The starting design was a 94-residue helical minibinder, modelled against the nitrogen regulatory IIA component of the PTS system from Salibacterium. All structures and binding effects described here were predicted by computation, not measured in experiments.

Target sequence: MDIEALLHKESVDTSLENTGKEGALEEMAGLLPEKVLSDKQQFLRDVHARENEGSTGIGFGFAIPHAKSSGVKEAAIAVGKSPAGIEWASMDGQPAEVVFLIAVPEESAGDEHLKILQQLSKKMMDETFRSELKQAGTKEAVIDILSGI

Starting binder sequence: MEDFDKWIEKKAKKKKDPKFFLVLASLYVLIYQDVEDDEEEKEKVLEKLVEAGKKVVKGTGITEEEVEKLAEEAKKEGNIYKFVRNIYELVKKR

Predicted structure:
């Protein structure tokens, strides 16, 4: 499974307008094309329900909010950056500067989103990857960095 | 999980790096919560999380028994994030 195959070009925003978690998630869900989302509000409810079970702020300025949802037609990823950082109750206390929003159809096998999480985690253990993503100032730069997954 | 485990072993030379542990353990915690209605898979993920904790503390003076104690306390409290946080803070100090 290639992470880049799940990333639509329009689903990258390097300067999120919202500075709070709820607003950022709504803004990022808006980056997903209509072919991906059949019900944006249901997807957002499912993402918030998952966040309430435990923060997806994994540290180093990264968060990976996600949900399996009946509001999702096909698996996709949105990437949002907030250089100022968004409070995400991360494990190391650091605000989220880079957010990966992962959408998965409810009917998908339970391990599809786990494979996505595993691939992203492999990349996030790479200090060069983390630094390049934080410094990337354009959609094209973000996409190029993710193409190497 | 097999490809991921092999990849982790390849990267094991960074065992004392708190940042490496934090990313690894965070993934296991997220998986643990995402499979919470499958008790068998939950237990497998917990075992991997504890093993990661034992690896990251090697050579720090922290014993495997101390890691197991922290894991049991976090499990009793229903807050596996607490295990990751406690190990991270201990390793970061050392």
């Amino acid at each position: 499974m290639d992470i880049e195959a799940l990333l639509h070009k329009e689903s990258v925003d390097t300067s999120l307008e919202n500075t709070g978690k709820e607003g950022a998630l709504e803004e990022m869900a808006g980056l997903l094309p209509e072919k991906v989302l059949s019900d944006k509000q249901q997807f957002l409810r499912d993402v918030h329900a998952r966040e309430n079970e435990g923060s997806t702020g994994i540290g180093f300025g990264f968060a990976i909010p996600h949900a399996k949802s009946s509001g999702v037609k096909e698996a996709a990823i949105a990437v949002g950056k907030s250089p100022a950082g968004i409070e995400w109750a991360s494990m190391d206390g650091q605000p989220a500067e880079v957010v990966f929003l992962i959408a998965v159809p409810e009917e998908s096998a339970g391990d599809e989103h786990l494979k996505i999480l595993q691939q992203l985690s492999k990349k996030m253990m790479d200090e060069t990857f983390r630094s390049e993503l934080k410094q990337a100032g354009t959609k094209e730069a973000v996409i190029d960095i993710l193409s190497g997954i | 999980m097999e490809d991921f485990d092999k990849w982790i072993e390849k990267k094991a030379k960074k065992k004392k790096d708190p940042k490496f542990f934090l990313v690894l353990a965070s993934l296991y915690v997220l998986i643990y919560q995402d499979v919470e209605d499958d008790e068998e898979e939950k237990e497998k993920v917990l075992e991997k999380l504890v093993e990661a904790g034992k690896k990251v503390v090697k050579g720090t003076g922290i014993t495997e028994e101390e890691v197991e104690k922290l894991a049991e306390e976090a499990k009793k409290e229903g807050n596996i994030y607490k295990f990751v946080r406690n190990i991270y803070e201990l390793v970061k100090k050392r």

Binder helix 2 formed most of the interface. Its stretch from K19 to I31 lay across a largely hydrophobic surface that included target I58, F60, I64, M91, L117 and M125. Further along, binder D34 made a salt bridge with target R50 and a hydrogen bond to target H66. Binder helix 1 rested against target Q118, K122 and M125, while helix 5 met the target loops carrying G54, S55, M91 and D92. This design was the first baseline, and each variant was made from the baseline current at the time.

Variant 1 combined V23T and Y88G. Binder V23 had touched target F60 and M125, and binder Y88 had leaned on target D92. Predicted affinity was much higher, and the variant became the baseline. T23 kept the same partners, G88 had no lasting contact, and binder L27 and L30 both gained target I58. Helix 2 may have settled more favorably, but neither substitution could be credited alone.

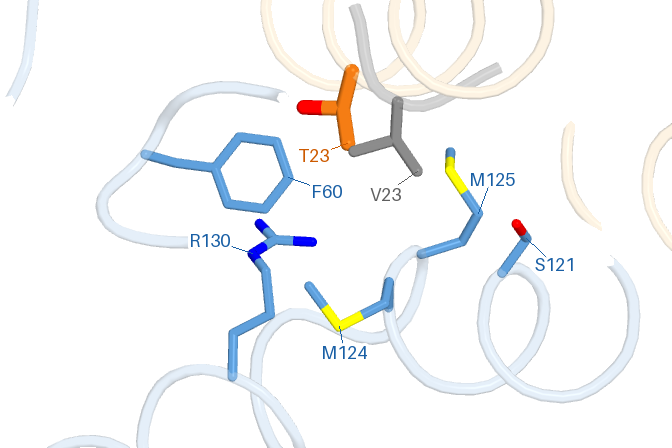
V23T beside target F60, M124 and M125, with the old side chain in gray, the new one in orange and target residues in blue. Here and below, any dashes link polar atoms that lie close in one sampled model; the description keeps to bonds found in a majority of the models.

Variant 2 introduced L24P, L27Q and V84T. Binder L24 had contacted target M125, binder L27 target I58, S121, M124 and M125, and binder V84 target M91. It ranked far worse. No reliable binding arrangement emerged. Proline probably disrupted helix 2, and glutamine may have suited the hydrophobic patch poorly.

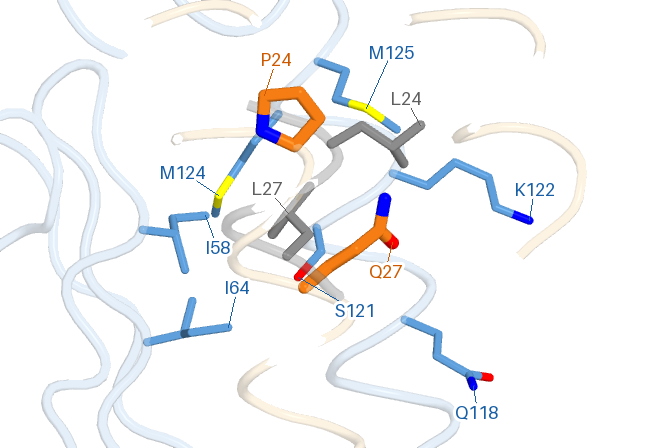
L27Q and L24P with target I58, S121, M124 and M125.

Variant 3 carried only F20Y, at a helix 2 residue that lay against target M125. The predicted loss was large. The binder could no longer be placed with confidence, so contacts offered no explanation. One possibility was that the added hydroxyl became buried without a partner.

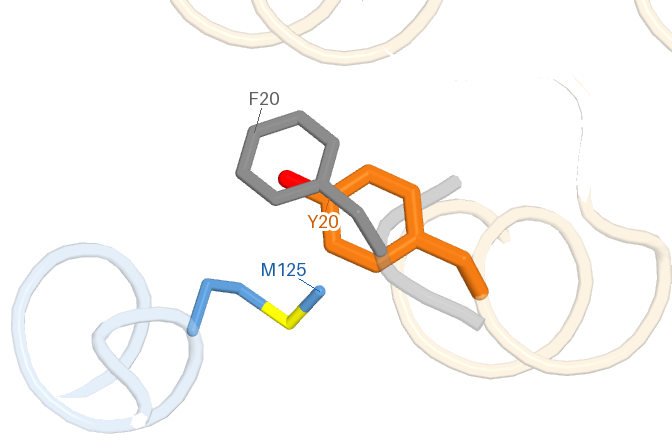
F20Y next to target M125.

Variant 4 brought together M1Y, L27F and I31K. Binder M1 had touched target Q118, binder L27 the patch around target I58 and M125, and binder I31 target L117. Predicted affinity fell sharply. F27 retained the leucine's partners, Y1 made no stable contact, and K31 only grazed target Q118. Replacing a hydrophobic contact with a charge, or crowding position 27, could have accounted for the loss.

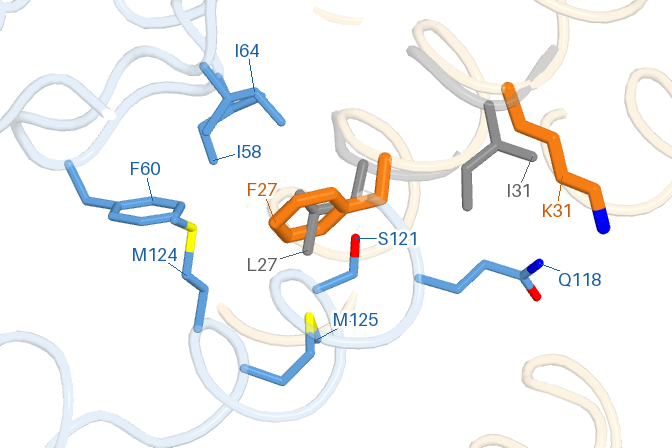
L27F and I31K among target I58, Q118, S121 and M125.

Variant 5 paired L24W with L27F. Both leucines had met target M125, with the second also reaching target I58, S121 and M124. The pair ranked far below the baseline. The modelled complex was too uncertain to read, though these aromatic rings may have been too bulky for the middle of the interface.

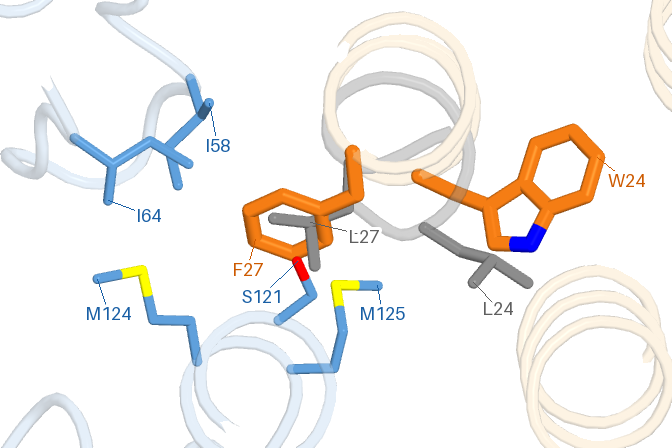
L27F and L24W near target I58, M124 and M125.

Variant 6 was L30Y alone. This helix 2 leucine had sat among target T56, I58, I64, M91 and L117. A large predicted loss followed. Y30 hydrogen-bonded to the backbone of target S55 and G57 but no longer reached target L117, and binder S26 lost its hydrogen bond and packing with target I58. The rigid ring seemed to cost more in neighboring fit than its new bonds returned.

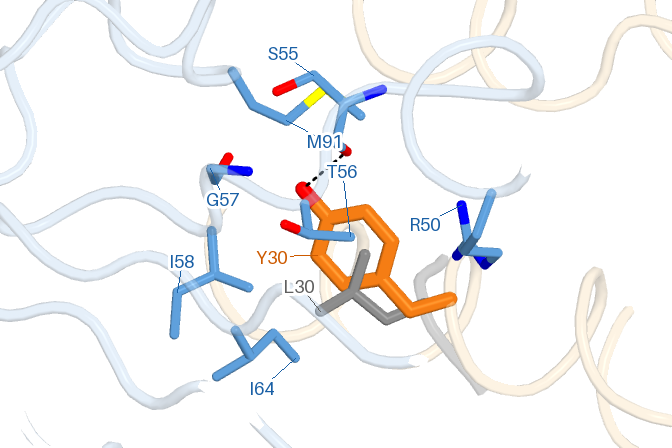
L30Y with target S55, T56, G57, I58 and M91.

Variant 7 contained D34W, V35F and Y81V. Binder D34 had engaged target R50, H66 and H113, binder V35 had brushed target L114, and binder Y81 had rested on target S55 and M91. Predicted affinity was far lower. No dependable placement was found. Losing the aspartate's salt bridge was a plausible cause, inseparable here from the other changes.

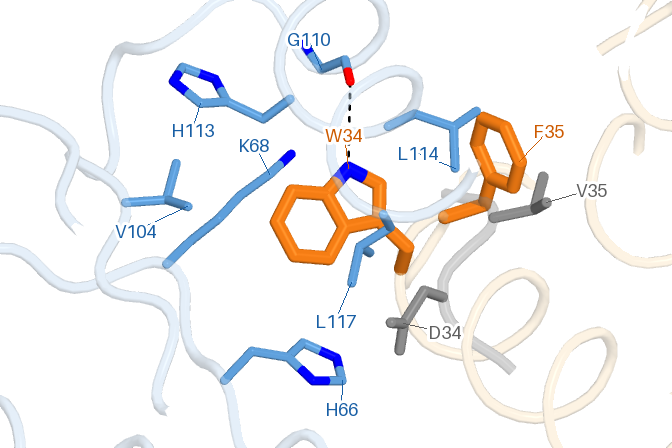
D34W and V35F near target H66, K68, H113 and L114.

Variant 8 joined F20T and L27R. Both original residues had contacted target M125, and binder L27 also lay on target I58, S121 and M124. This variant ranked much worse. Its position on the target was unresolved, perhaps because a small polar residue and a charged one could not cover that nonpolar surface.

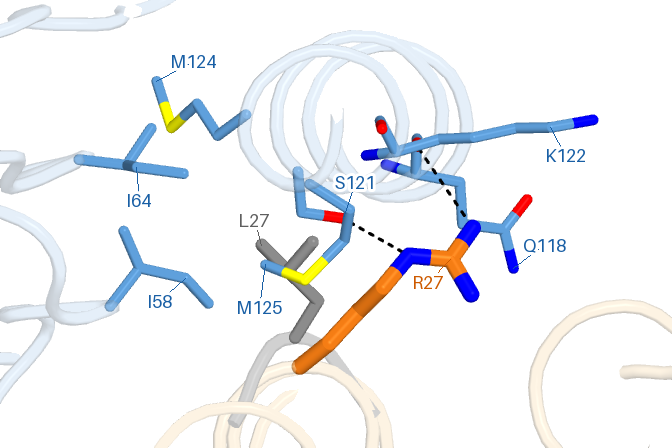
L27R with target I58, S121, K122 and M125.

Variant 9 made the single substitution E36F in the loop after helix 2, where the glutamate had formed a salt bridge with target K68. The result was a steep predicted loss. The complex was too uncertain to assign contacts, but phenylalanine cannot pair with a lysine as a carboxylate does, which suggested that the bridge mattered.

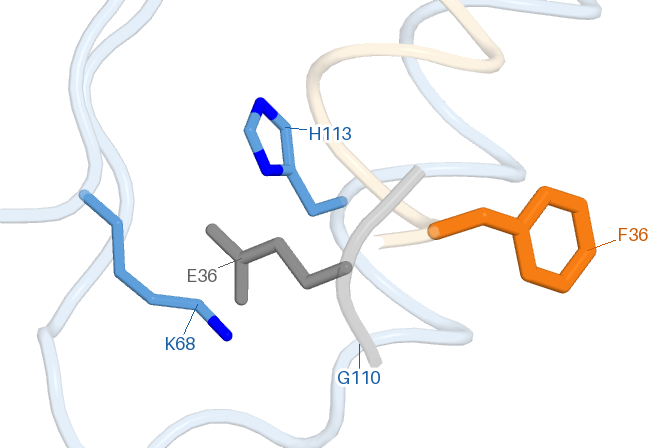
E36F beside target K68, G110 and H113.

Variant 10 combined L30M and V84T. Binder L30 had occupied the site lined by target T56, I58, I64, M91 and L117, and binder V84 had touched target M91. Predicted affinity was essentially unchanged, and the baseline was retained. M30 met target T56, I64 and H66, while T84 kept target M91. Flexible methionine apparently fitted where tyrosine had not, although the two substitutions could have offset each other.

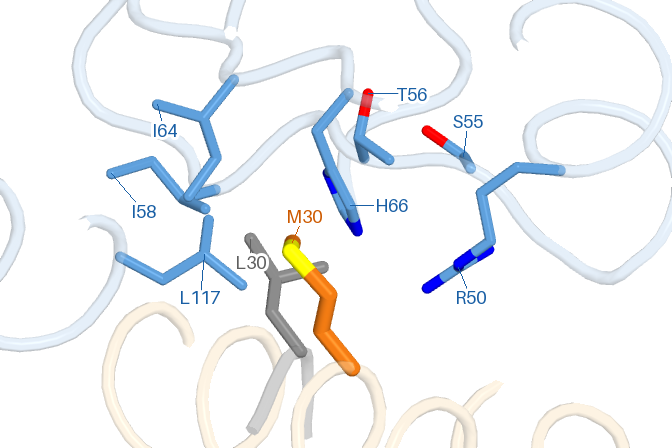
L30M among target T56, I58, I64, H66 and L117.

Variant 11 introduced V29W, at a helix 2 position that had touched target M91. It ranked better and became the baseline. W29 lay against target R50, E53 and G54 instead. Binder K19 gained target F60 and D92, although binder S26 lost its hydrogen bond to target I58. The broad indole probably helped by covering surface beyond the reach of valine.

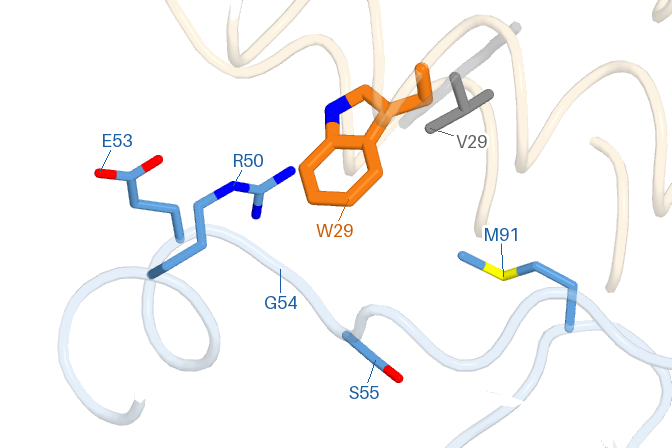
V29W with target R50, E53, G54 and M91.

Variant 12 altered helix 1 with W7E and I8M. The tryptophan had contacted target K122 and the isoleucine target M125. There was a predicted gain, and both substitutions were carried forward. E7 stayed against target K122, M8 spanned target K122 and M125, and binder K11 gained target M125. An acid near the lysine, the longer reach of methionine, or both may have contributed.

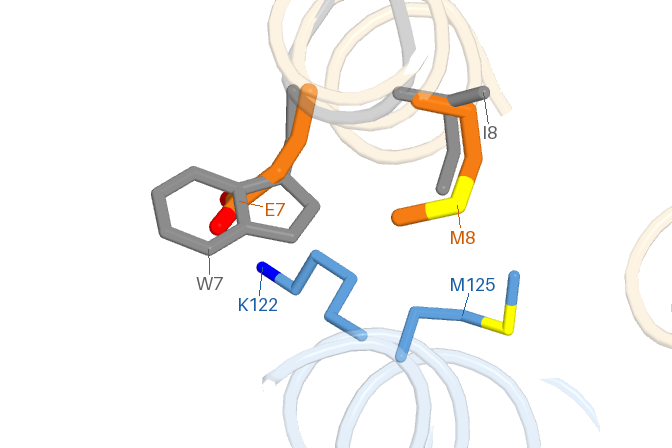
W7E and I8M beside target K122 and M125.

Variant 13 carried K19E, L27K and E36S. Binder K19 had touched target F60, salt-bridged to target D92 and hydrogen-bonded to target Q94. Binder L27 had covered target I58, S121 and M125, and binder E36 had paired with target K68. Predicted affinity was much lower. No trustworthy complex resulted, plausibly because the charge pairs were removed while a lysine entered a hydrophobic site.

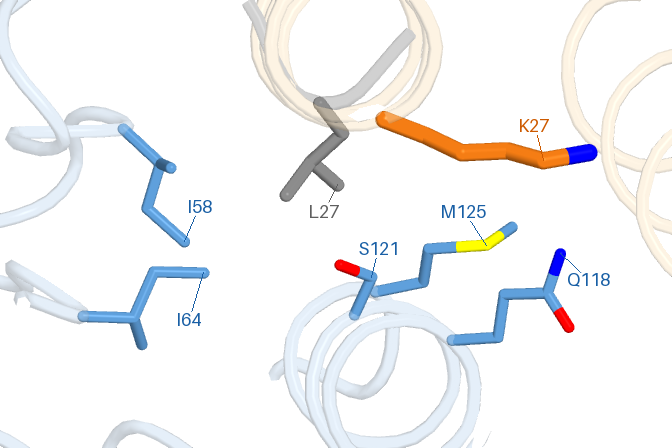
L27K near target I58, S121 and M125.

Variant 14 comprised M1I, D34V and K92R. Binder M1 and K92 had only skimmed target Q118 and M91, respectively, whereas binder D34 had bonded to target R50 and H66. The variant ranked worse. I1 reached target L114 and Q118, R92 hydrogen-bonded to the backbone of target M91, and V34 touched target H113, L114 and L117. These contacts apparently did not make up for the aspartate's polar interactions.

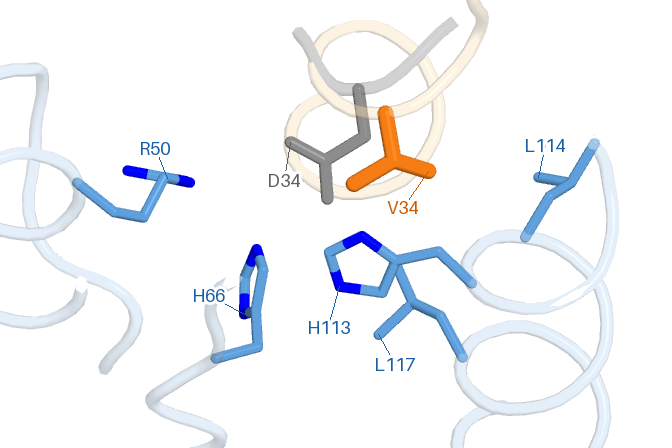
D34V with target R50, H66, H113, L114 and L117.

Variant 15 paired L27V with Y81F. The leucine had contacted target I58, S121 and M125. The tyrosine had lain over target G54, S55 and M91, hydrogen-bonding to the serine's backbone. The ranking was about level, so neither substitution was kept. V27 held target I58 and S121, F81 preserved the ring contacts without the hydrogen bond, and binder E7 gained a salt bridge with target K122. In this combination, the hydroxyl looked dispensable.

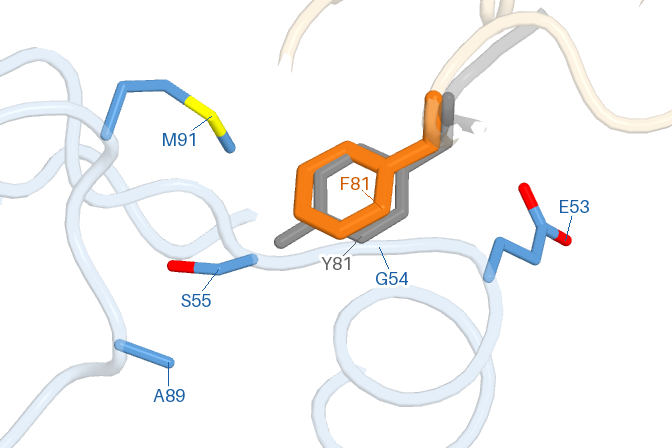
Y81F beside target G54, S55 and M91.

Variant 16 combined K11Y and Y81Q. Binder K11 had touched target M125, and binder Y81 had covered target G54, S55 and M91. Predicted affinity was lower. Y11 contacted target D126 instead, while Q81 still met target G54 and M91 and bonded to the backbone of target S55. Read alongside Y81F, this hinted that the ring mattered more than the hydrogen bond, though K11Y could also have been responsible.

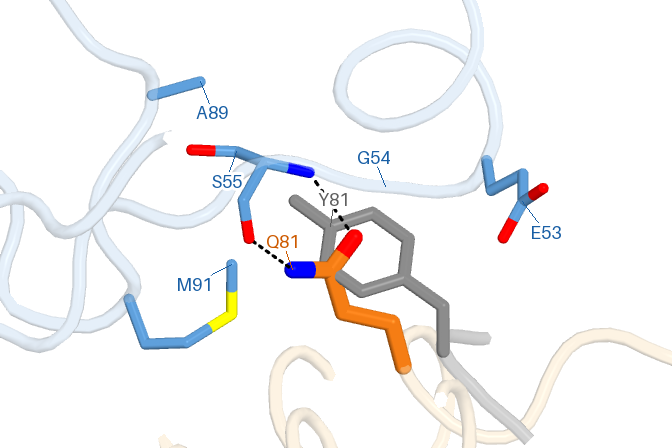
Y81Q near target G54, S55, A89 and M91.

Variant 17 changed helix 2 with F20W, T23A and L27V. All three original residues had touched target M125. Binder T23 had also met target I58 and F60, with a hydrogen bond to the former's backbone, and binder L27 had met target I58 and S121. It ranked better and became the baseline. W20 covered target F60 and M125 and hydrogen-bonded to the methionine's backbone. A23 kept target F60 and M125, and V27 kept target I58 and S121. The smaller neighbors may have made room for an indole that, perhaps unlike tyrosine, could satisfy its polar group. No substitution was isolated as the cause.

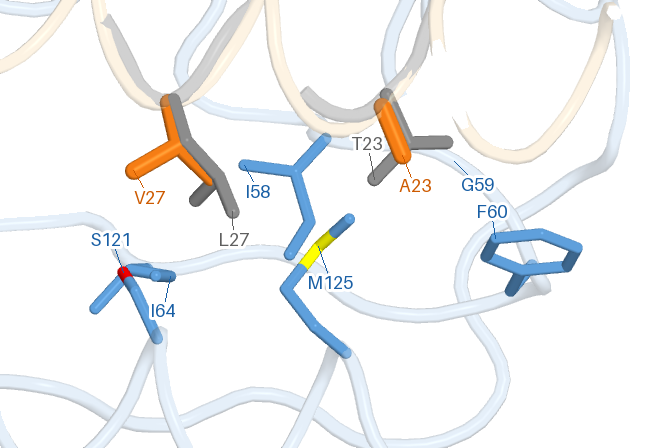
T23A and L27V with target I58, F60, S121 and M125.

Variant 17 was the best design overall, ranking far better than the start with a confidently predicted interface. It carried W7E, I8M, F20W, V23A, L27V, V29W and Y88G.

Final binder sequence: MEDFDKEMEKKAKKKKDPKWFLALASVYWLIYQDVEDDEEEKEKVLEKLVEAGKKVVKGTGITEEEVEKLAEEAKKEGNIYKFVRNIGELVKKR

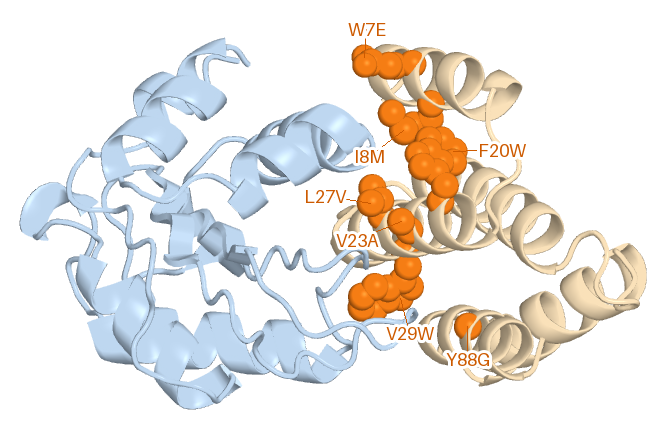
The final complex, with the target in pale blue, the binder in pale orange and side chains that differ from the start as orange spheres.

The predictions favored a binder that laid a closely fitted helix across target I58, F60, L117 and M125. That meant small side chains at binder position 23, leucine or valine at 27, and leucine or methionine at 30. Larger rings suited the flanks: tryptophan at 29 against target R50, E53 and G54, phenylalanine or tryptophan at 20 against target M125 (the tryptophan seen only with smaller neighbors), and tyrosine or phenylalanine at 81 over target G54 and M91. Acids were favored at binder 34, facing target R50 and H66, and at 36, facing target K68. Binder E7 and M8 were favored as a pair beside target K122 and M125, and position 88 needed no contact.

The clearest things to avoid, each a large predicted loss on its own, were tyrosine at binder 20 or 30 and phenylalanine in place of the acid at 36. Less certainly, because they appeared only in combinations, the predictions also disfavored polar, charged or aromatic residues at 27, proline or tryptophan at 24, lysine at 31, hydrophobic residues at 34 and loss of the ring at 81.